Researcher: The target is a MarR family transcriptional regulator from Alcaligenaceae: MTTVRNTGKEEHEDILSMTRQVHFSLLRTQDEVLAPLGLTAGQWMPLVLVSAGMASTPAELASLSDIDAGSMTRTLDRLESKSLVCRVRSIEDRRVVNITLTVKGVAVAHRVPHAVGRVLSKHLQGFSQDESTLLCRYLTRMIVNGRDDRQLTNR

The starting design is a nanobody: EVQLVESGGGLVQAGGSLRLSCAASGFTFSNPIAYWYRQAPGKEREWVAAIDSSDNIAYADSVKGRFTISRDNSKNTVYLQMNSLKPEDTAVYYCNVKVITERGEILNYWGQGTQVTVSS

Modelled complex:
Amino acid sequence: MTTVRNTGKEEHEDILSMTRQVHFSLLRTQDEVLAPLGLTAGQWMPLVLVSAGMASTPAELASLSDIDAGSMTRTLDRLESKSLVCRVRSIEDRRVVNITLTVKGVAVAHRVPHAVGRVLSKHLQGFSQDESTLLCRYLTRMIVNGRDDRQLTNR
Amino acid sequence: EVQLVESGGGLVQAGGSLRLSCAASGFTFSNPIAYWYRQAPGKEREWVAAIDSSDNIAYADSVKGRFTISRDNSKNTVYLQMNSLKPEDTAVYYCNVKVITERGEILNYWGQGTQVTVSS
């Protein structure tokens, strides 16, 4: 027996499944385009942020990347082992660590935006500018609606 | 105190060459990394080339094969040889030097820039 579902609830269930599928498709495609640069989907953002002058500490990088400090530490360990970044510890305050790019890291970081741009071009193929803008607005509304108000007020 | 002065910019025909210089004074740090950046009107600043104290070199894809970065420690100067210039290379070119001090600080110095204009 197939019951007719409430259209609104059925659409909400489809959206949850669809956003999961899009997320994984974006991750797989990121891995594909970044592999020639020696990066995975989880490793590119710290390089770009440091290159752009937007962040220099692991805490700043974690915050801007929306991942926890432990995950950022492991990512920076991997980037350092690839000779893409260097950690510089402050003598005045040993708790402070600054991240800088090596020459190799600068070159990789500047190639990332073009590679990642192909991920988005593939997934937005056939979208009009208006459609892409509206999609961003809807996703932003979902992100804002999903924020934990206790986390925001407990900062 | 470190000061960076760029020179060598100017107007050149497409296909021509220019050599930019970045002279540093007050430079006493070990392991500096020198960079060239450029910024066209209405565009974001774009990295062009980098060289470190061990002569590791990297280039942006848009200039590879046409531009050569080098340094002369005796003159405390970094160079950018730009060959086969295209109108798309028109920009203000900036010298940037980063050093890590013994205290663990990252010091970041910028020159004032030199205009390069490539006419078609």

How does it sit?

Modeller: All structures and binding effects here are computed, not measured in a laboratory. Numbering is sequential along each chain. The binder's Tyr35, Trp47, Ala50 and Asp52 cover a target helix bearing Val103, Val106, Ala107 and His110, and binder Asp61 pairs with target Arg111. In CDR3, Ile100 and Ile106 rest on the target's strands, while Arg103 reaches its Ile91 loop.

Researcher: With that as the current lead, tell me whether Y35R+I57V binds better or worse.

Modeller: Far worse, by prediction. CDR1's Tyr35 lay against target Val106, and CDR2's Ile57 grazed target Val103. The variant has no reliable placement; arginine's charge may suit this nonpolar patch poorly.

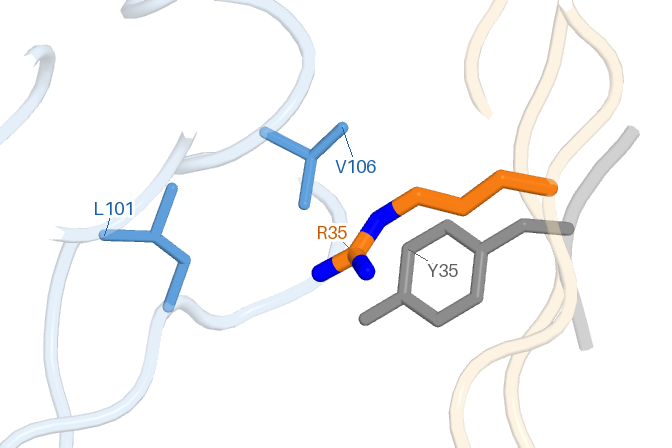
Y35R beside target Leu101 and Val106, with the old side chain gray, the new orange and target residues blue. In every panel, a dashed line is a polar contact in that particular model; the discussion ignores those that don't recur across predictions.

Researcher: Would you expect D52R+R103Q to help engagement?

Modeller: No, it is predicted to hinder it greatly, leaving no dependable pose. Glutamine cannot keep Arg103's salt bridge to target Glu92, and arginine may crowd target Val103 where Asp52 sat.

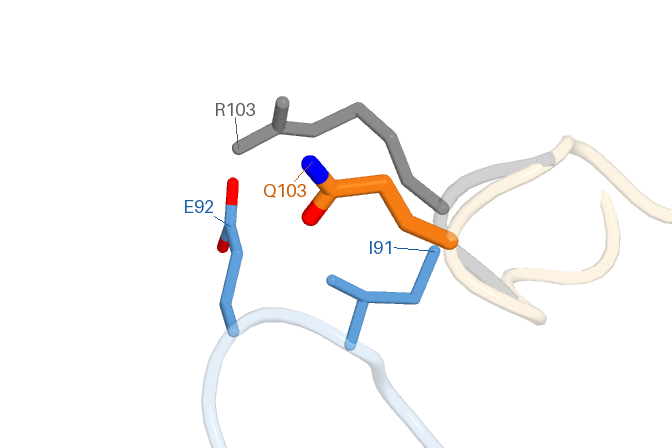
R103Q overlaid on the earlier pose, near target Ile91 and Glu92.

Researcher: Would Y35K+G104H hurt the binder's grip?

Modeller: Yes, modelled binding weakens. New contacts are uncertain, but lysine removes the ring covering target Val106, and histidine adds bulk where Gly104 skimmed target Val88 through Ile91.

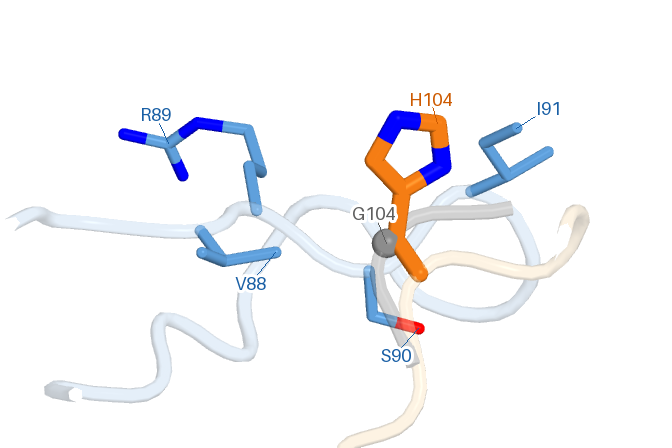
G104H with target Val88, Arg89, Ser90 and Ile91.

Researcher: Does I33Y+I57T bind less well than the current lead?

Modeller: Yes, much less well in the prediction, with no settled pose. Both isoleucines brushed target Val103; tyrosine may be too large there, or threonine too polar.

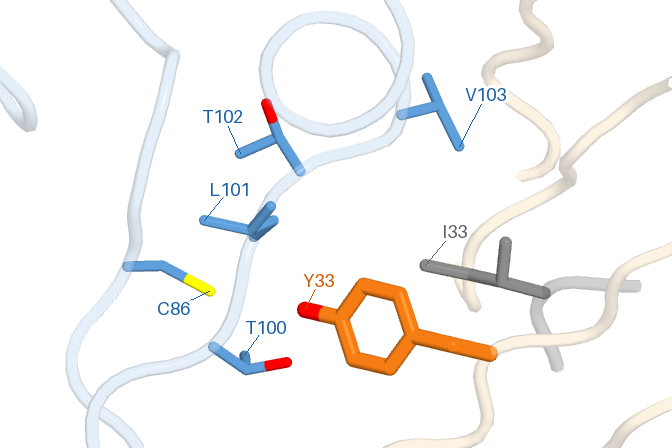
I33Y with target Cys86 and Thr100 through Val103.

Researcher: Is E102I+I106L better or worse?

Modeller: Much worse, as computed. Glu102 only grazed target Ile91, whereas Ile106 rested on target Asn98 and Thr100. Leucine's different branching might spoil that fit, but without a trustworthy pose the cause is unclear.

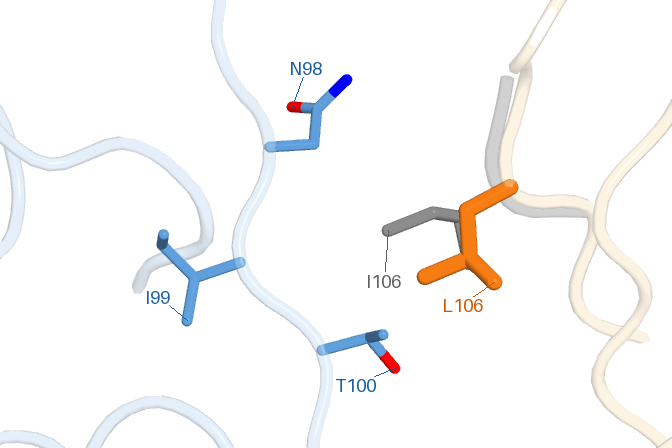
I106L overlaid on the earlier pose, near target Asn98, Ile99 and Thr100.

Researcher: Should I57T+G104R help the binder engage?

Modeller: No, weaker binding is expected. Ile57 and Gly104 made only glancing contacts, with target Val103 and around target Arg89 respectively. The variant's placement is unresolved, so neither substitution can be singled out.

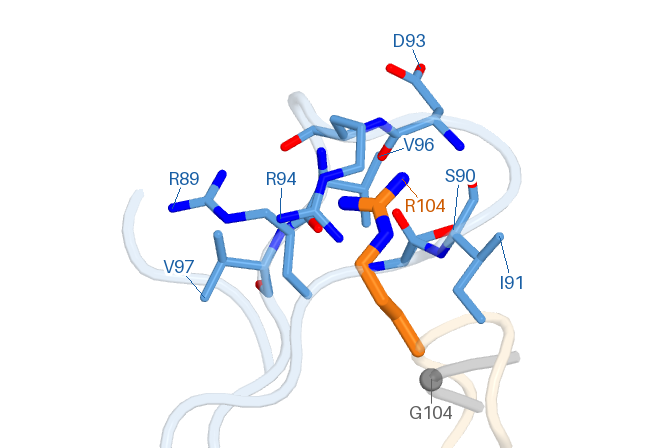
G104R overlaid on the earlier pose, near target Arg89, Ser90, Ile91, Asp93 and Arg94.

Researcher: Would I33W+R103M loosen the grip?

Modeller: Yes, severely in the model, which finds no convincing pose. Methionine gives up Arg103's charge pairing with target Glu92, and tryptophan may overfill Ile33's place beside target Leu101 and Val103.

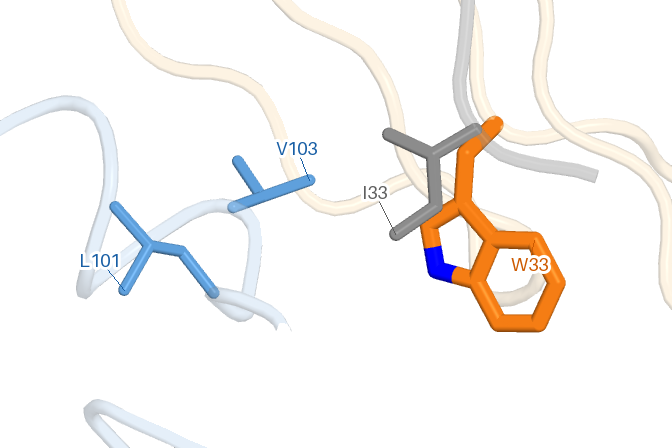
I33W overlaid on the earlier pose, near target Leu101 and Val103.

Researcher: Does I51V+G104L bind less well?

Modeller: Yes, predicted binding falls sharply. Valine shortens a side chain that scarcely reached target Val103, while leucine replaces a flexible glycine beside the target's strand. That could distort CDR3, though the new geometry is uncertain.

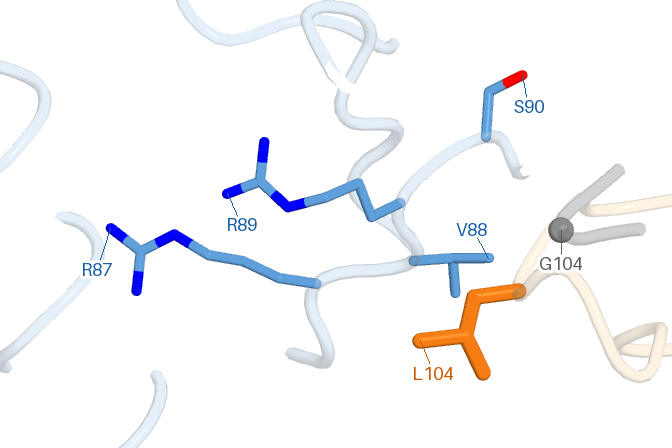
G104L overlaid on the earlier pose, near target Arg87 through Ser90.

Researcher: Tell me whether I51V+E102Q leaves binding better or worse.

Modeller: Far worse in the model, with no clear pose. Ile51 and Glu102 merely brushed target Val103 and Ile91 respectively, so the contacts don't explain the cost of these mild substitutions.

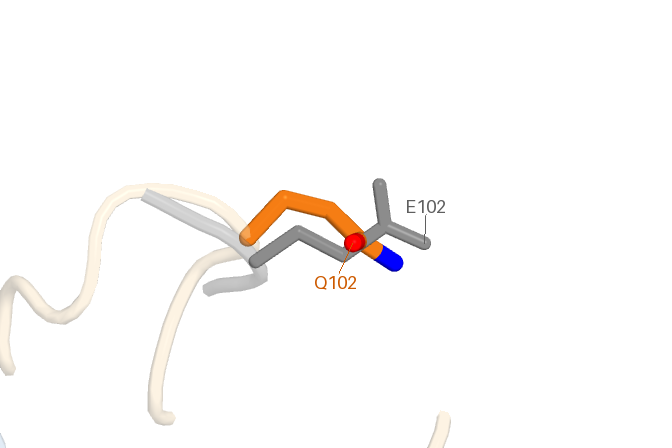
E102Q overlaid on the earlier pose, with no target residue close enough to draw.

Researcher: Would you expect R103E+I106V to help?

Modeller: No, it is predicted to hinder engagement. The pose is uncertain, but glutamate could repel target Glu92, which arginine attracted, and valine trims the side chain that met target Asn98 and Thr100.

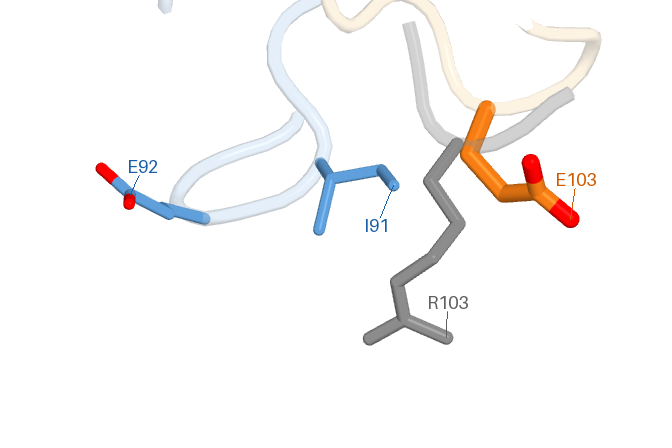
R103E with target Ile91 and Glu92.

Researcher: Would I57T+R103E hurt the grip?

Modeller: Yes, computed binding weakens, without a reliable pose. The same charge reversal now accompanies a more polar residue near target Val103, and either could contribute.

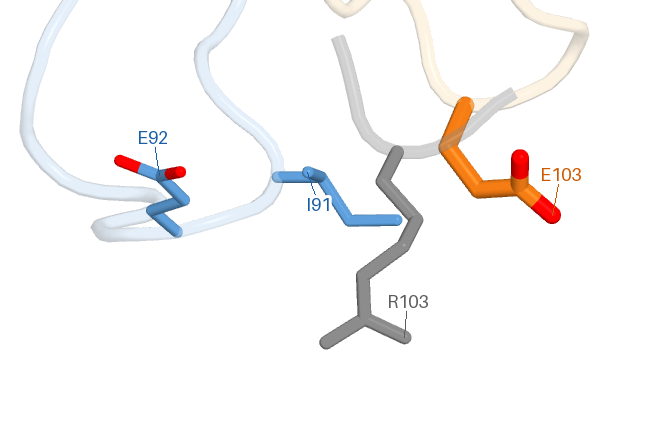
R103E beside the target's Ile91 and Glu92.

Researcher: Does P32F+L107M bind less well than the current lead?

Modeller: No, it is predicted to bind better and becomes the current lead. Neither position holds a steady target contact before or after. Elsewhere, binder Ile33 now meets target Thr102, and binder Asn56 meets target Val103. The benefit may be indirect, through loop shape, and cannot be assigned to either substitution.

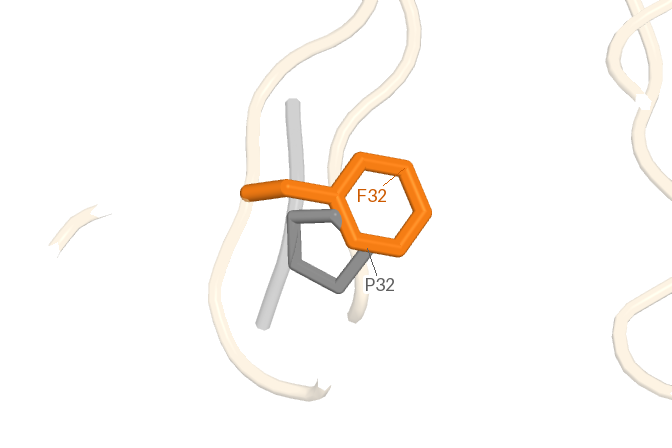
P32F, with no target residue close enough to draw.

Researcher: Is D52N+I57R better or worse than that lead?

Modeller: Far worse by prediction, with no credible placement. Asp52 leaned on target Val103, with Ile57 alongside. Removing one charge and adding another may unsettle CDR2 around that valine.

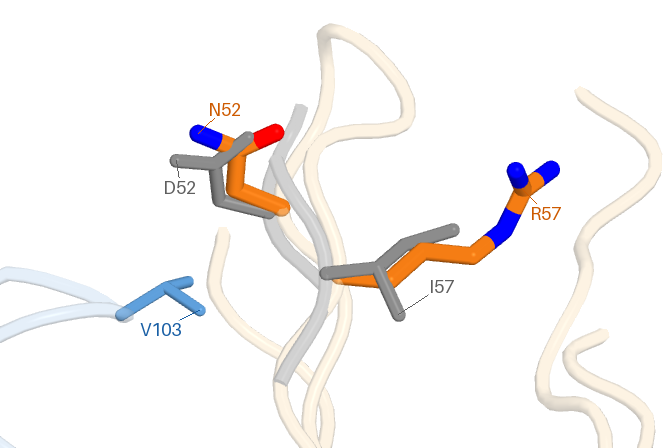
D52N+I57R overlaid on the earlier pose, near target Val103.

Researcher: Should Y35S+D52T help engagement?

Modeller: No, a large loss is predicted, and the pose is unresolved. Serine probably cannot cover target Val106 as tyrosine did, and branched threonine may fit target Val103 less well than aspartate.

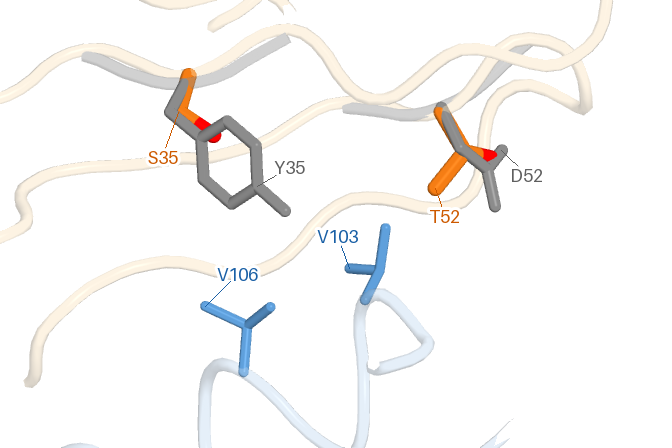
Y35S+D52T overlaid on the earlier pose, near target Val103 and Val106.

Researcher: Would G104R+I106V hurt the grip?

Modeller: No, predicted binding improves, making this the current lead, with P32F+L107M retained. Previously Gly104 skimmed the target and Ile106 lay on its Asn98 and Thr100. Now the pose shifts: binder Arg104 hydrogen-bonds to target Arg87's backbone, binder Val106 sits against target Val88, and both form backbone-to-backbone hydrogen bonds with target Arg89. That resembles strand pairing, which valine generally suits.

Binder Tyr35 gains a hydrogen bond to target Leu101's backbone, Asp61 gains one to target His110, and Lys98 meets target Thr100. Binder Ile33 loses its packing against target Thr102, and Arg103 its bond to target Ile91 and packing against Glu92. Each substitution appeared earlier in a losing pair, so context seems to matter.

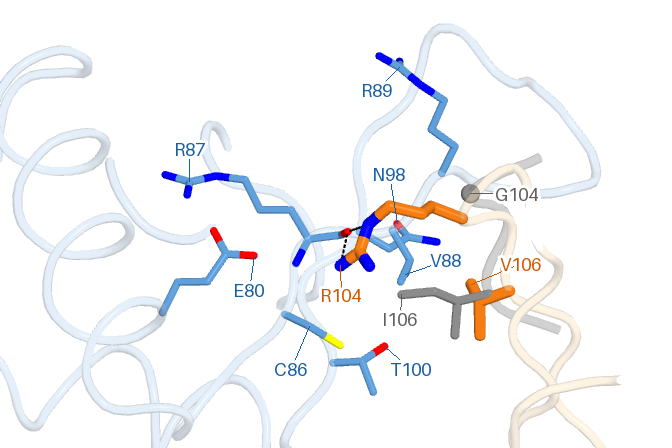
G104R+I106V with the old binder overlaid on the new pose, near target Arg87, Val88, Arg89, Asn98 and Thr100.

Researcher: Does I33T+Y35W bind less well?

Modeller: Yes, far less well, as modelled. Tryptophan covers target Val103 and Val106 but loses tyrosine's hydrogen bond to target Leu101. Threonine grazes only target Val103, where isoleucine brushed Thr100 through Val103. The binder also loses the Asn56 and Lys98 packing and Asp61's bond to target His110, suggesting a wider disturbance.

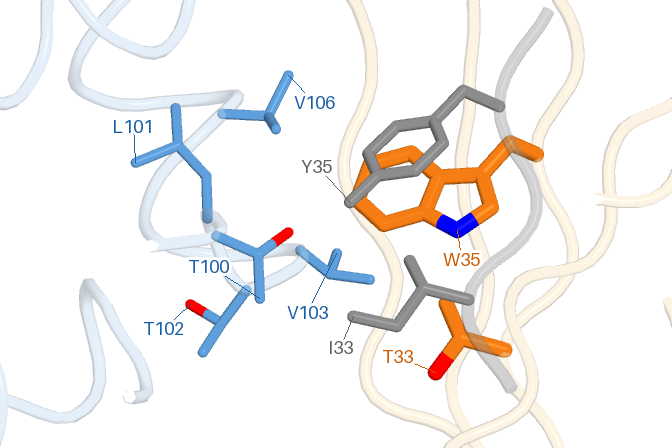
I33T+Y35W with target Thr100 through Val103 and Val106.

Researcher: Tell me whether D52E+V106I binds better or worse.

Modeller: Much worse in the prediction, with no dependable pose. Glutamate lengthens the side chain against target Val103, and restoring isoleucine may disrupt the fit along target Val88 and Arg89.

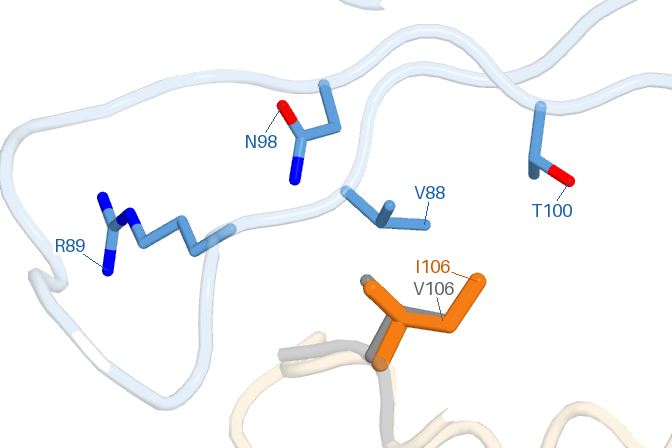
V106I with target Val88, Arg89, Asn98 and Thr100.

Researcher: Would you expect I33T+D52Q to help?

Modeller: No, computed binding drops steeply. Ile33 and Asp52 both bordered target Val103. A smaller, polar threonine and a longer, neutral glutamine may enclose it poorly, though their contacts cannot be placed.

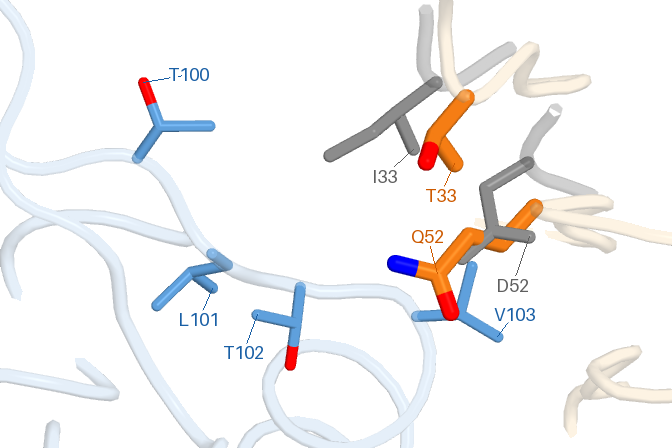
I33T+D52Q overlaid on the earlier pose, near target Thr100 through Val103.

Researcher: Which design comes out best overall?

Modeller: The one carrying P32F+G104R+I106V+L107M, predicted to bind far better than the start, with moderate confidence in its interface: EVQLVESGGGLVQAGGSLRLSCAASGFTFSNFIAYWYRQAPGKEREWVAAIDSSDNIAYADSVKGRFTISRDNSKNTVYLQMNSLKPEDTAVYYCNVKVITERREVMNYWGQGTQVTVSS

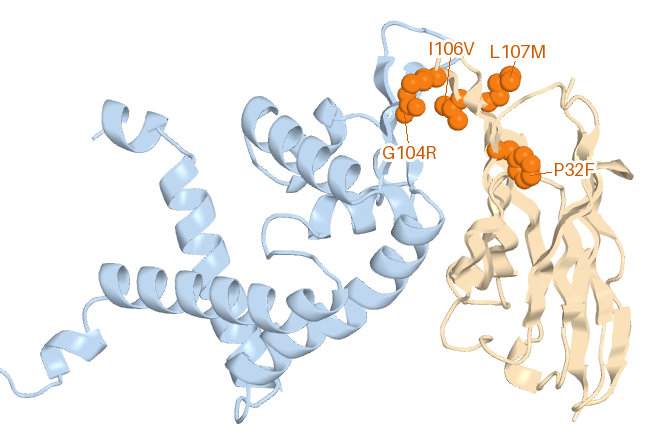
The final complex, with the target pale blue, the binder pale orange and the changed side chains as orange spheres.

Researcher: What does this target want from a binder?

Modeller: At the helix, the predictions favor aromatic cover: binder Tyr35 on target Val106, with its hydrogen bond to Leu101, and framework Trp47 across target Val106, Ala107 and His110. Compact binder residues Ala50, Asp52 and Asn56 surround target Val103, and acidic Asp61 pairs with target Arg111.

At the strands, they favor CDR3 backbone bonds from Arg104 and Val106 to target Arg89, with nonpolar Ile100 and Val106 against target Val88. Binder Glu105 forms a salt bridge with target Arg94, and Met107 rests on target Ile91.

They argue against replacing binder Ile33, Tyr35, Asp52, Ile57 or Arg103, since every variant doing so fares worse. All substitutions came in pairs, however, so these are cautions about combinations, and no single residue is shown to be indispensable.